# Varying a minibinder against a Polyporales PPPDE domain-containing protein

The target is a PPPDE domain-containing protein from Polyporales: MANVGVYTLQVTQSWRGKDAYGNIFPLHWALTIRTSGSDARPIGKIYNAAGNIDTFFYETLSDAPLTNSNWRGDLKVGNIPADALPAMERILEGEVPVVRNNYNWNCQNWVWSALRRLRQKGFNISPTTWDSLVSDMNSLLDAWESGDI

The starting minibinder is: MSEAEREAEELVEEFARRSREGNFRRLAREMFRELRRAMEALGVRSEREKAEAYDLAFFLLLERFPDRVGILLDVSLDRLVFRYREWKRSRQ

Predicted complex (target, then binder):
């Protein structure tokens, strides 16, 4: 049964540039939900860890453009009933830790932990492994670079 | 404006003065660690309050160093710019 009150949850990644040696910085990942706009200009909600290694903090945006010149693809990872959105947001804020001062942790780890916690809490999140998620996100970057998306 | 946000304003101002004569990235990291310690001394425990203070620090850095603030982020600059515009609008 189709339900107009069901949102698609995505992982969206954004270009961050290159370091002084020409190596690509890890792309920034966020959880996103389109709530309005068009296919060409989607508008919605963004959930992520913002800041840097010293300051990482949980950040949400509403009514934000989901694409821009730094967009490098999105991956559908689940479906969220509209009436469950407040519960999802409480979990993301209160039950998914933000880690500071850890060189092995960044915004991508936040997204991974968020997806795992949401699935544990019963949300309809596609099962995956960390390696598979990374592979899928890299494939999206490749697709963007080739012009396929 | 909270005491944590007031600390963020003061520390960014001091950083802006010092960064004219020193290593920009290193001094910024020292400033952020100092902000963390100031919030601890003030008894700030709420993650939301900490986030608001860090967010304000990044907004002020964007205002003062628009071409350089990106090197201080481990996230997309576009997110910061969008948040900054919303914050400015809400203050008018």
């Amino acid at each position: 049964m189709a339900n107009v009150g069901v949102y698609t949850l995505q992982v969206t990644q954004s270009w961050r540039g290159k370091d002084a040696y020409g190596n690509i910085f890890p792309l920034h990942w966020a959880l996103t939900i389109r709530t309005s706009g068009s296919d060409a200009r989607p508008i919605g909600k963004i959930y992520n860890a913002a800041g840097n290694i010293d300051t990482f903090f949980y950040e949400t945006l509403s009514d934000a453009p989901l694409t821009n010149s730094n967009w490098r693809g999105d991956l559908k990872v689940g479906n969220i009933p509209a009436d469950a959105l407040p519960a999802m947001e409480r979990i993301l804020e209160g039950e998914v830790p933000v880690v500071r001062n850890n060189y092995n942790w960044n915004c991508q780890n936040w997204v991974w932990s968020a997806l795992r916690r949401l699935r544990q809490k019963g949300f309809n999140i596609s099962p995956t492994t960390w390696d598979s998620l990374v592979s899928d996100m890299n494939s999206l970057l490749d697709a963007w670079e080739s012009g396929d998306i | 404006m909270s005491e944590a946000e007031r600390e963020a304003e003061e520390l960014v101002e001091e950083f802006a003065r010092r960064s004219r004569e020193g290593n920009f990235r290193r001094l910024a990291r020292e400033m952020f660690r100092e902000l963390r310690r100031a919030m601890e001394a003030l008894g700030v425990r709420s993650e939301r309050e900490k986030a608001e203070a860090y967010d304000l620090a990044f907004f002020l850095l964007l205002e003062r160093f628009p071409d350089r603030v990106g090197i201080l982020l481990d996230v997309s600059l576009d997110r910061l710019v969008f948040r900054y515009r919303e914050w400015k609008r809400s203050r008018q």

Every structure here is computed, and every binding outcome is inferred from those structures rather than measured.

## The third helix and the loop after it

Q: Binder Tyr54, in the third helix, rests against target Thr55 and Phe57. How does isoleucine in place of Tyr54 compare with the starting design?

A: The variant is strongly disfavored by the calculation, so the starting design remains the incumbent. No reliable bound arrangement emerges. A short, branched isoleucine probably cannot cover the surface that the tyrosine ring reaches.

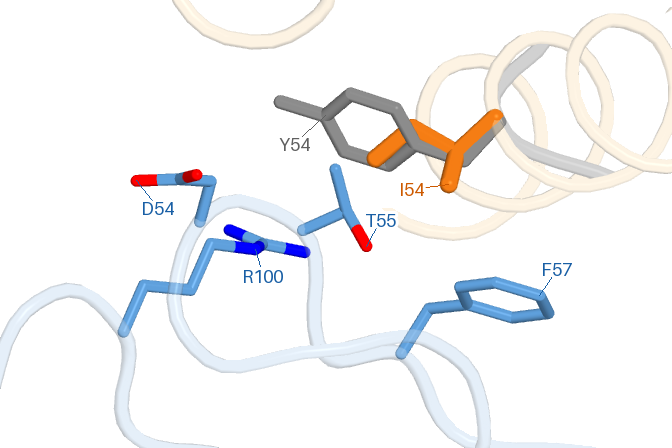
Isoleucine (orange) in place of binder Tyr54 (gray), overlaid on the earlier design's pose, with target Asp54, Thr55, Phe57 and Arg100 in blue. Dashes in these pictures mark polar contacts in a single prediction; the text goes by what most predictions agree on, which may be fewer bonds.

Q: In the loop, binder Ser76 lies against target His28. What follows from proline in place of Ser76?

A: This design is predicted to bind more tightly and becomes the incumbent. Proline keeps the His28 contact, while binder Arg79 gains a hydrogen bond to target Asn48 and binder Asp78 loses its packing against target Asn68. Proline restricts the backbone, which may hold the loop in a shape that suits the target.

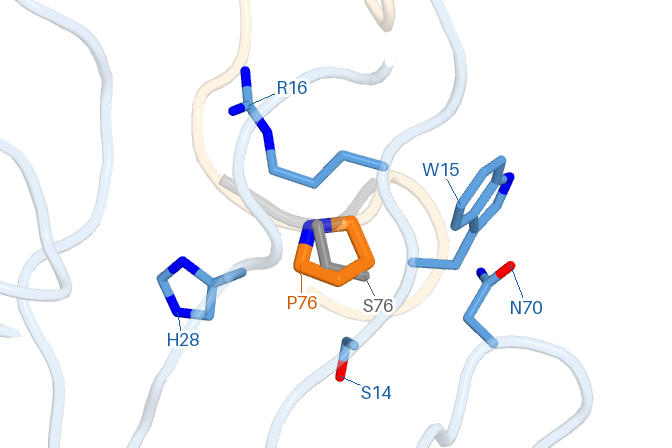
Proline in place of binder Ser76, with target Ser14, Arg16 and His28.

## The loop and its flanking helices

Q: Binder Asp74 forms a salt bridge with target Arg16, touches Asn52 and Phe56, and has backbone hydrogen bonds with Arg16, His28 and Gly51. Binder Phe82 sits against target Leu61, Ala64 and Pro65. What happens with leucine in place of Asp74 and tryptophan in place of Phe82?

A: Predicted binding is much weaker, and the binder cannot be placed with confidence. Leucine has no charge to pair with Arg16, and tryptophan may crowd its hydrophobic patch, but the trial does not separate these effects.

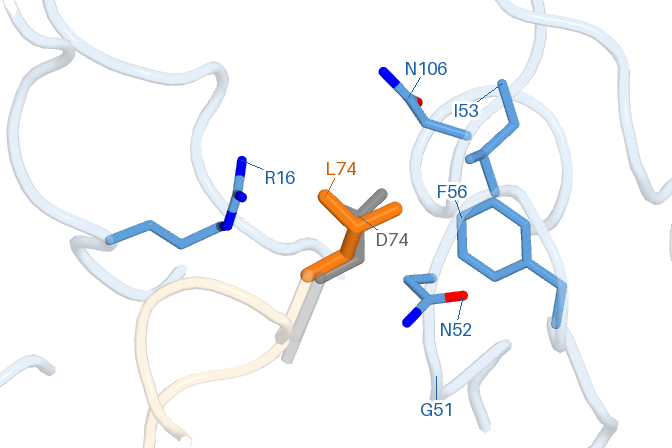
Leucine in place of binder Asp74, with target Arg16, Gly51, Asn52 and Phe56.

Q: Binder Glu47 makes a salt bridge with target Arg100, and the incumbent's Tyr54 touches that arginine as well as Thr55 and Phe57. How do tyrosine in place of Glu47 and leucine in place of Tyr54 fare?

A: The calculation heavily disfavors the pair and gives no dependable complex. A charge pair and an aromatic ring disappear from the same area, and either loss could be responsible.

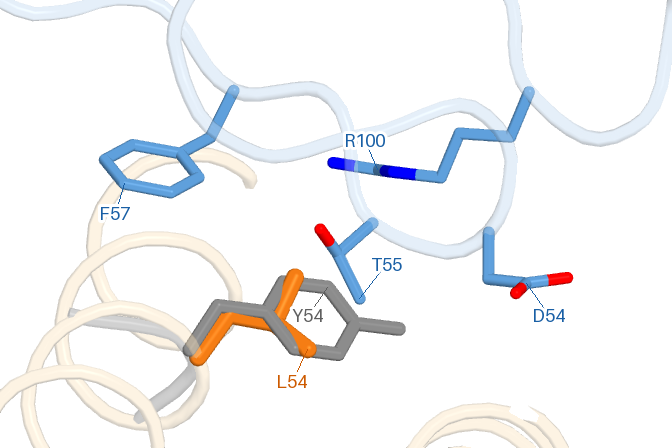
Leucine in place of binder Tyr54, overlaid on the earlier design's pose, with target Thr55, Phe57 and Arg100.

Q: Binder Asp74 pairs with target Arg16, while binder Asp78, in the fourth helix, hydrogen-bonds to target Asn68. What is the effect of asparagine in place of Asp74 and threonine in place of Asp78?

A: The variant is predicted to bind far more weakly, with no trustworthy position on the target. Asparagine is nearly the shape of aspartate but neutral, so the lost salt bridge is a plausible cause. The threonine may also contribute.

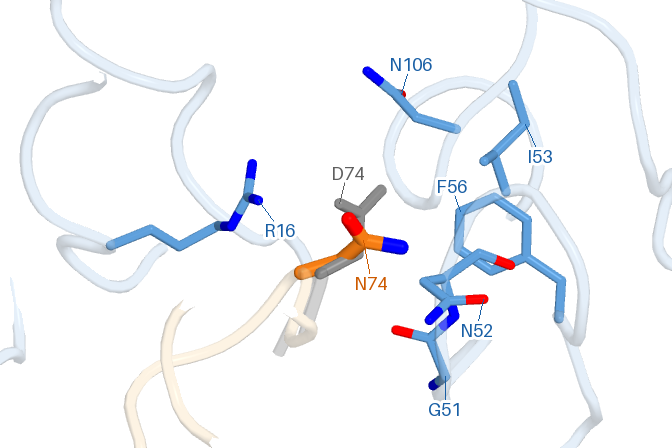
Asparagine in place of binder Asp74, overlaid on the earlier design's pose, with target Arg16, Gly51 and Asn52.

Q: Binder Arg29, in the second helix, forms a salt bridge with target Asp54, and binder Val75 nestles against target His28 and Ala50. What comes of leucine in place of Arg29 and alanine in place of Val75?

A: Together they are strongly disfavored by the calculation, and the docking becomes uncertain. Leucine removes a charge and alanine offers less nonpolar surface than valine, so either mutation, or both, could account for the drop.

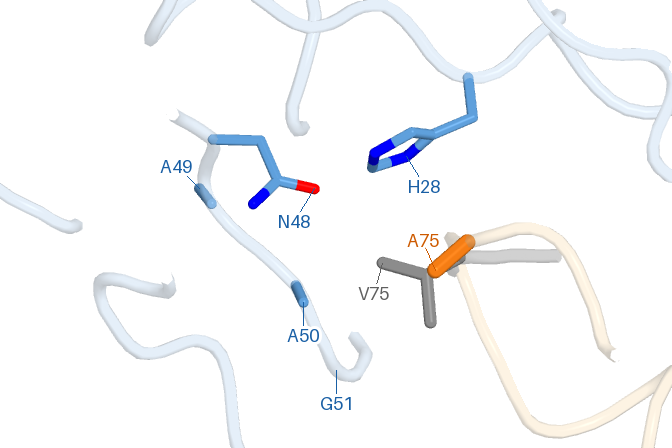
Alanine in place of binder Val75, with target His28, Asn48 and Ala50.

Q: Binder Asp74 sits among target Arg16, Gly51, Asn52 and Phe56. How does glutamine in place of Asp74 do as a single mutation?

A: It is predicted to bind much more weakly, and no convincing complex forms in the model. Changing this position alone is therefore enough. Leucine, asparagine and glutamine all lack the negative charge, which suggests that pairing with Arg16 matters, although glutamine's extra length could also disturb the fit.

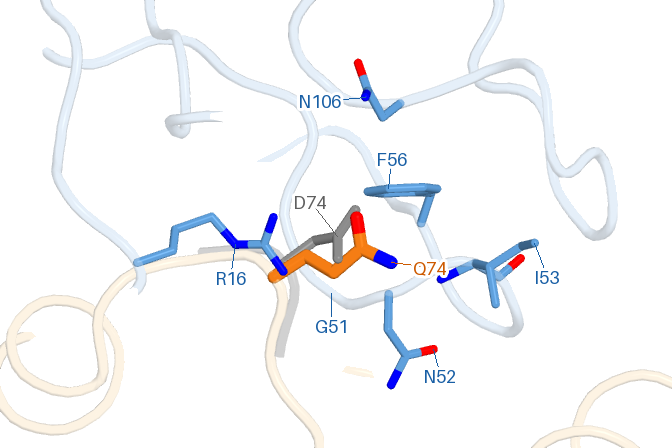
Glutamine in place of binder Asp74, with target Arg16, Gly51, Asn52 and Phe56.

## Charges along the third helix

Q: Binder Lys50 lies near target Arg100, which is also positive. What does tyrosine in place of Lys50 do?

A: The calculation disfavors it by a wide margin and leaves the binding mode unresolved. The contacts do not explain this, since removing a like charge might be expected to help.

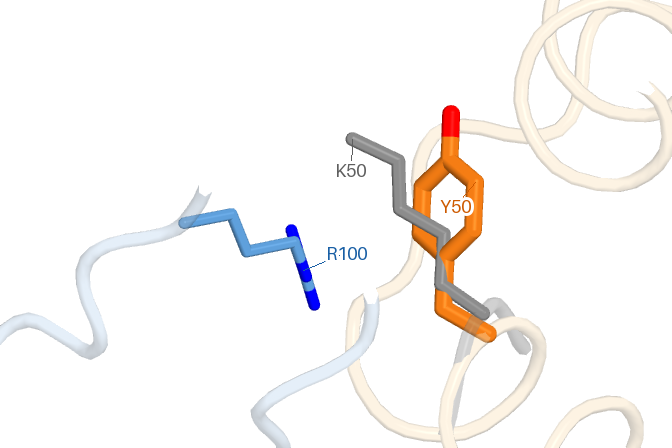
Tyrosine in place of binder Lys50, with target Arg100.

Q: Binder Asp55 touches target Phe57 and lies near target Glu59, which is also negative. What does arginine in place of Asp55 do?

A: The calculation favors it by a wide margin, and it joins Pro76 in the new incumbent. Arg55 lies against both Phe57 and Glu59 and forms a salt bridge with the glutamate. Turning repulsion into attraction probably outweighs the losses elsewhere: binder Arg79's hydrogen bond to target Asn48 and binder Arg83's contact with target Leu61.

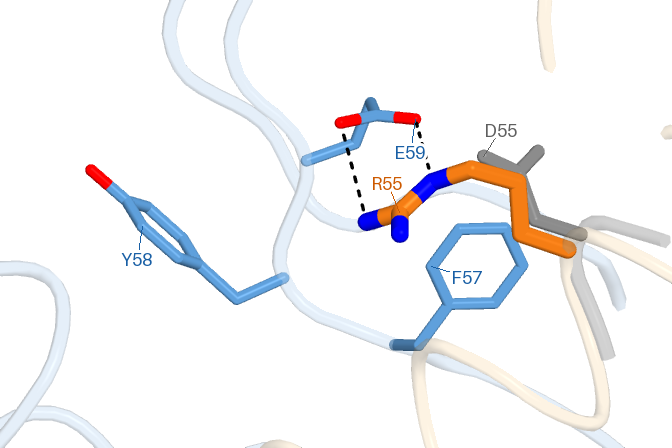
Arginine in place of binder Asp55, with target Phe57, Tyr58 and Glu59.

## Around the target's Gly51 to Phe57 stretch

Q: In the loop, binder Leu73 only grazes target Arg16 and Gly51. How does threonine in place of Leu73 compare?

A: Predicted binding is about the same, and the incumbent stays. Thr73 just brushes Gly51, while binder Asp74 loses its backbone hydrogen bond to target Arg16 and its contact with Phe56. The leucine side chain seems to add little to the interface.

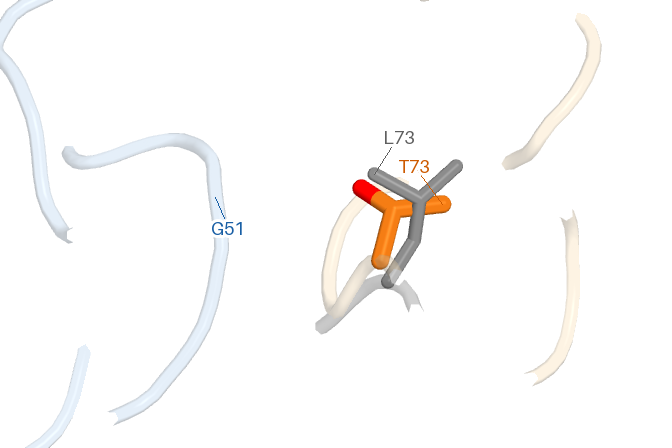
Threonine in place of binder Leu73, with target Gly51.

Q: Binder Phe32, in the second helix, leans on target Thr55. What results from serine in place of Phe32?

A: The calculation has no clear preference, so Phe32 is retained. Serine hydrogen-bonds to target Asn52 and touches Asp54, and binder Arg36 gains a salt bridge with target Asp54 and a contact with Arg100. Meanwhile binder Phe58 loses touch with target Thr55, and binder Asp74 loses its backbone hydrogen bond to Arg16. The new polar contacts may offset these losses.

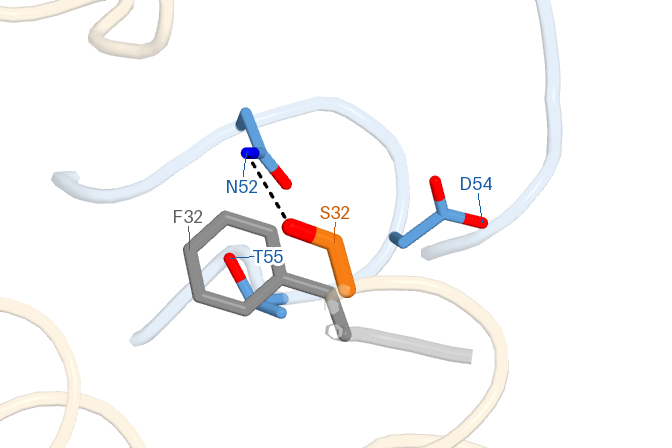
Serine in place of binder Phe32, with target Asn52, Asp54 and Thr55.

Q: Binder Tyr54 spans target Thr55, Phe57 and Arg100. How does arginine in place of Tyr54 fare?

A: The variant is predicted to bind more weakly. Arginine reaches the same residues but brings a positive charge close to target Arg100. Its length and flat end may preserve packing that isoleucine cannot, while tyrosine appears to supply that reach without the repulsion.

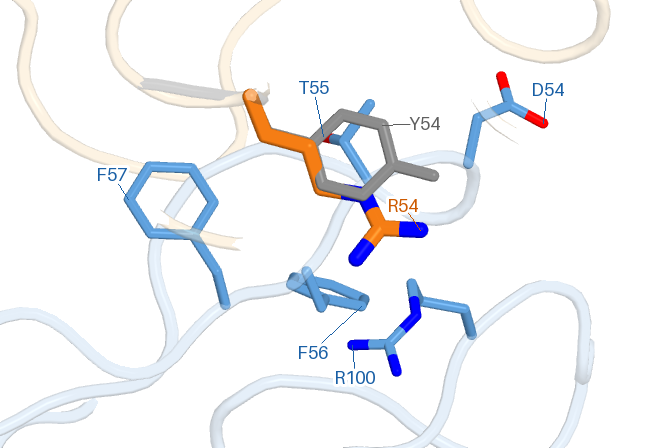
Arginine in place of binder Tyr54, with target Thr55, Phe57 and Arg100.

Q: The methyl group of binder Ala51 meets target Phe57. What happens with glycine in place of Ala51?

A: Computed binding is essentially unchanged, and the incumbent keeps its alanine. Glycine makes only faint contact with Phe57. Binder Tyr54, Arg55 and Phe58 also cover that residue, which may make the methyl group dispensable.

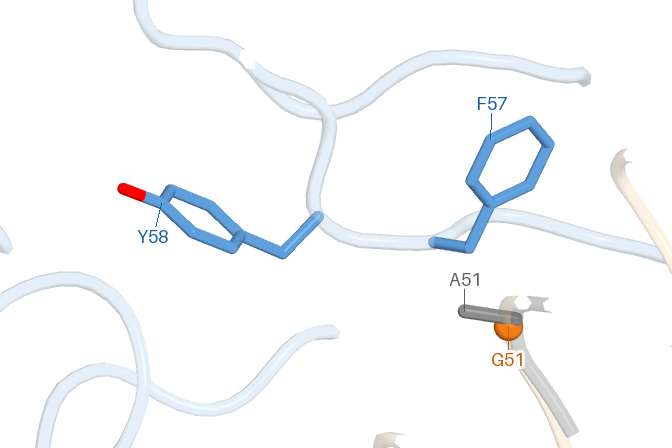
Glycine in place of binder Ala51, with target Phe57 and Tyr58.

Q: Binder Glu7, in the first helix, has no consistent contact with the target, and binder Leu73 skims target Arg16 and Gly51. What follows from arginine in place of Glu7 together with threonine in place of Leu73?

A: The pair is favored by the calculation, and both mutations enter the incumbent. Arg7 makes no lasting contact either, Thr73 grazes Gly51, and binder Asp74 loses its contact with target Phe56. These contacts do not explain the gain. Threonine alone makes little difference, which points to Arg7 or the combination, perhaps through overall charge or the binder's own fold.

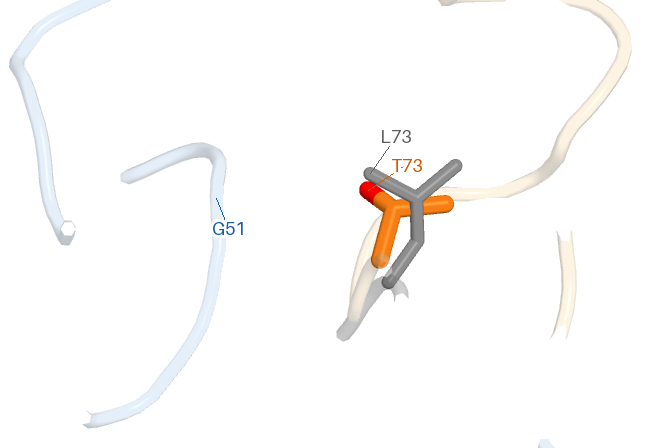
Threonine in place of binder Leu73, shown beside target Gly51.

Q: Binder Arg29 pairs with target Asp54, and binder Ala51 touches target Phe57. How do asparagine in place of Arg29 and leucine in place of Ala51 compare with the incumbent?

A: This variant is predicted to bind far more weakly and is set aside. Asn29 hardly reaches Asp54, while Leu51 still meets Phe57. Binder Arg48 loses its salt bridge with target Glu93, and binder Phe58 and Asp74 lose contact with target Thr55 and Asn52, respectively. New contacts with target Phe56, Ser14 and Thr60 apparently do not compensate. The missing Arg29 charge or a shift forced by the bulkier leucine could be the cause.

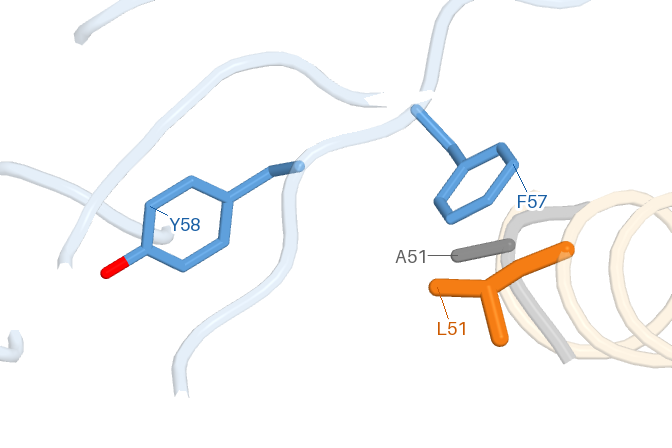
Leucine in place of binder Ala51, with target Phe57 and Tyr58.

## The whole interface

The best design carries Arg7, Arg55, Thr73 and Pro76, and is predicted to bind far more tightly than the start: MSEAERRAEELVEEFARRSREGNFRRLAREMFRELRRAMEALGVRSEREKAEAYRLAFFLLLERFPDRVGILTDVPLDRLVFRYREWKRSRQ

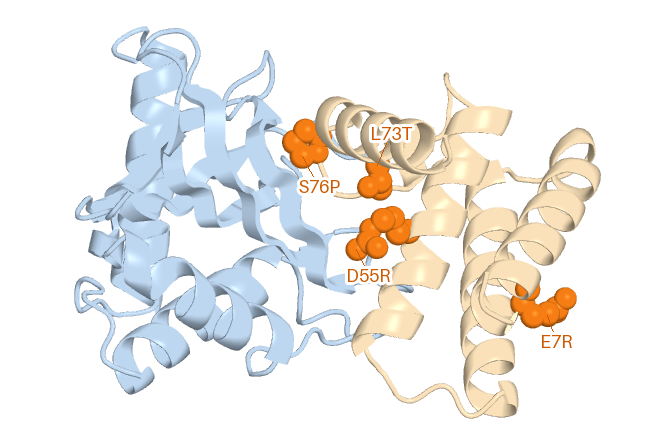
The final complex, with the target in pale blue, the binder in pale orange and the side chains that differ from the start as orange spheres.

The predictions favor a binder that covers target Phe57 and complements the charges around it. At binder position 54 they prefer a large, neutral aromatic ring, and at 55 a long, positive side chain that reaches target Glu59. In the loop they favor aspartate at 74, facing target Arg16, and a rigid proline at 76 against target His28.

The modelled interface also has salt bridges from binder Arg29 and Arg33 to target Asp54, Glu47 to target Arg100, Arg48 to target Glu93 and Arg83 to target Glu59. Binder Phe58, Val75 and Phe82 add nonpolar packing. None of these residues is varied alone, so their individual weights are uncertain. Binder positions 32, 51 and 73 each tolerate a smaller residue, and Arg7 is favored alongside Thr73 without a steady contact.

The calculations argue against a neutral replacement for binder Asp74, a branched aliphatic or positive side chain at 54, and an acidic one at 55. They also disfavor tyrosine at 50, so removing a like charge does not by itself ensure tighter predicted binding.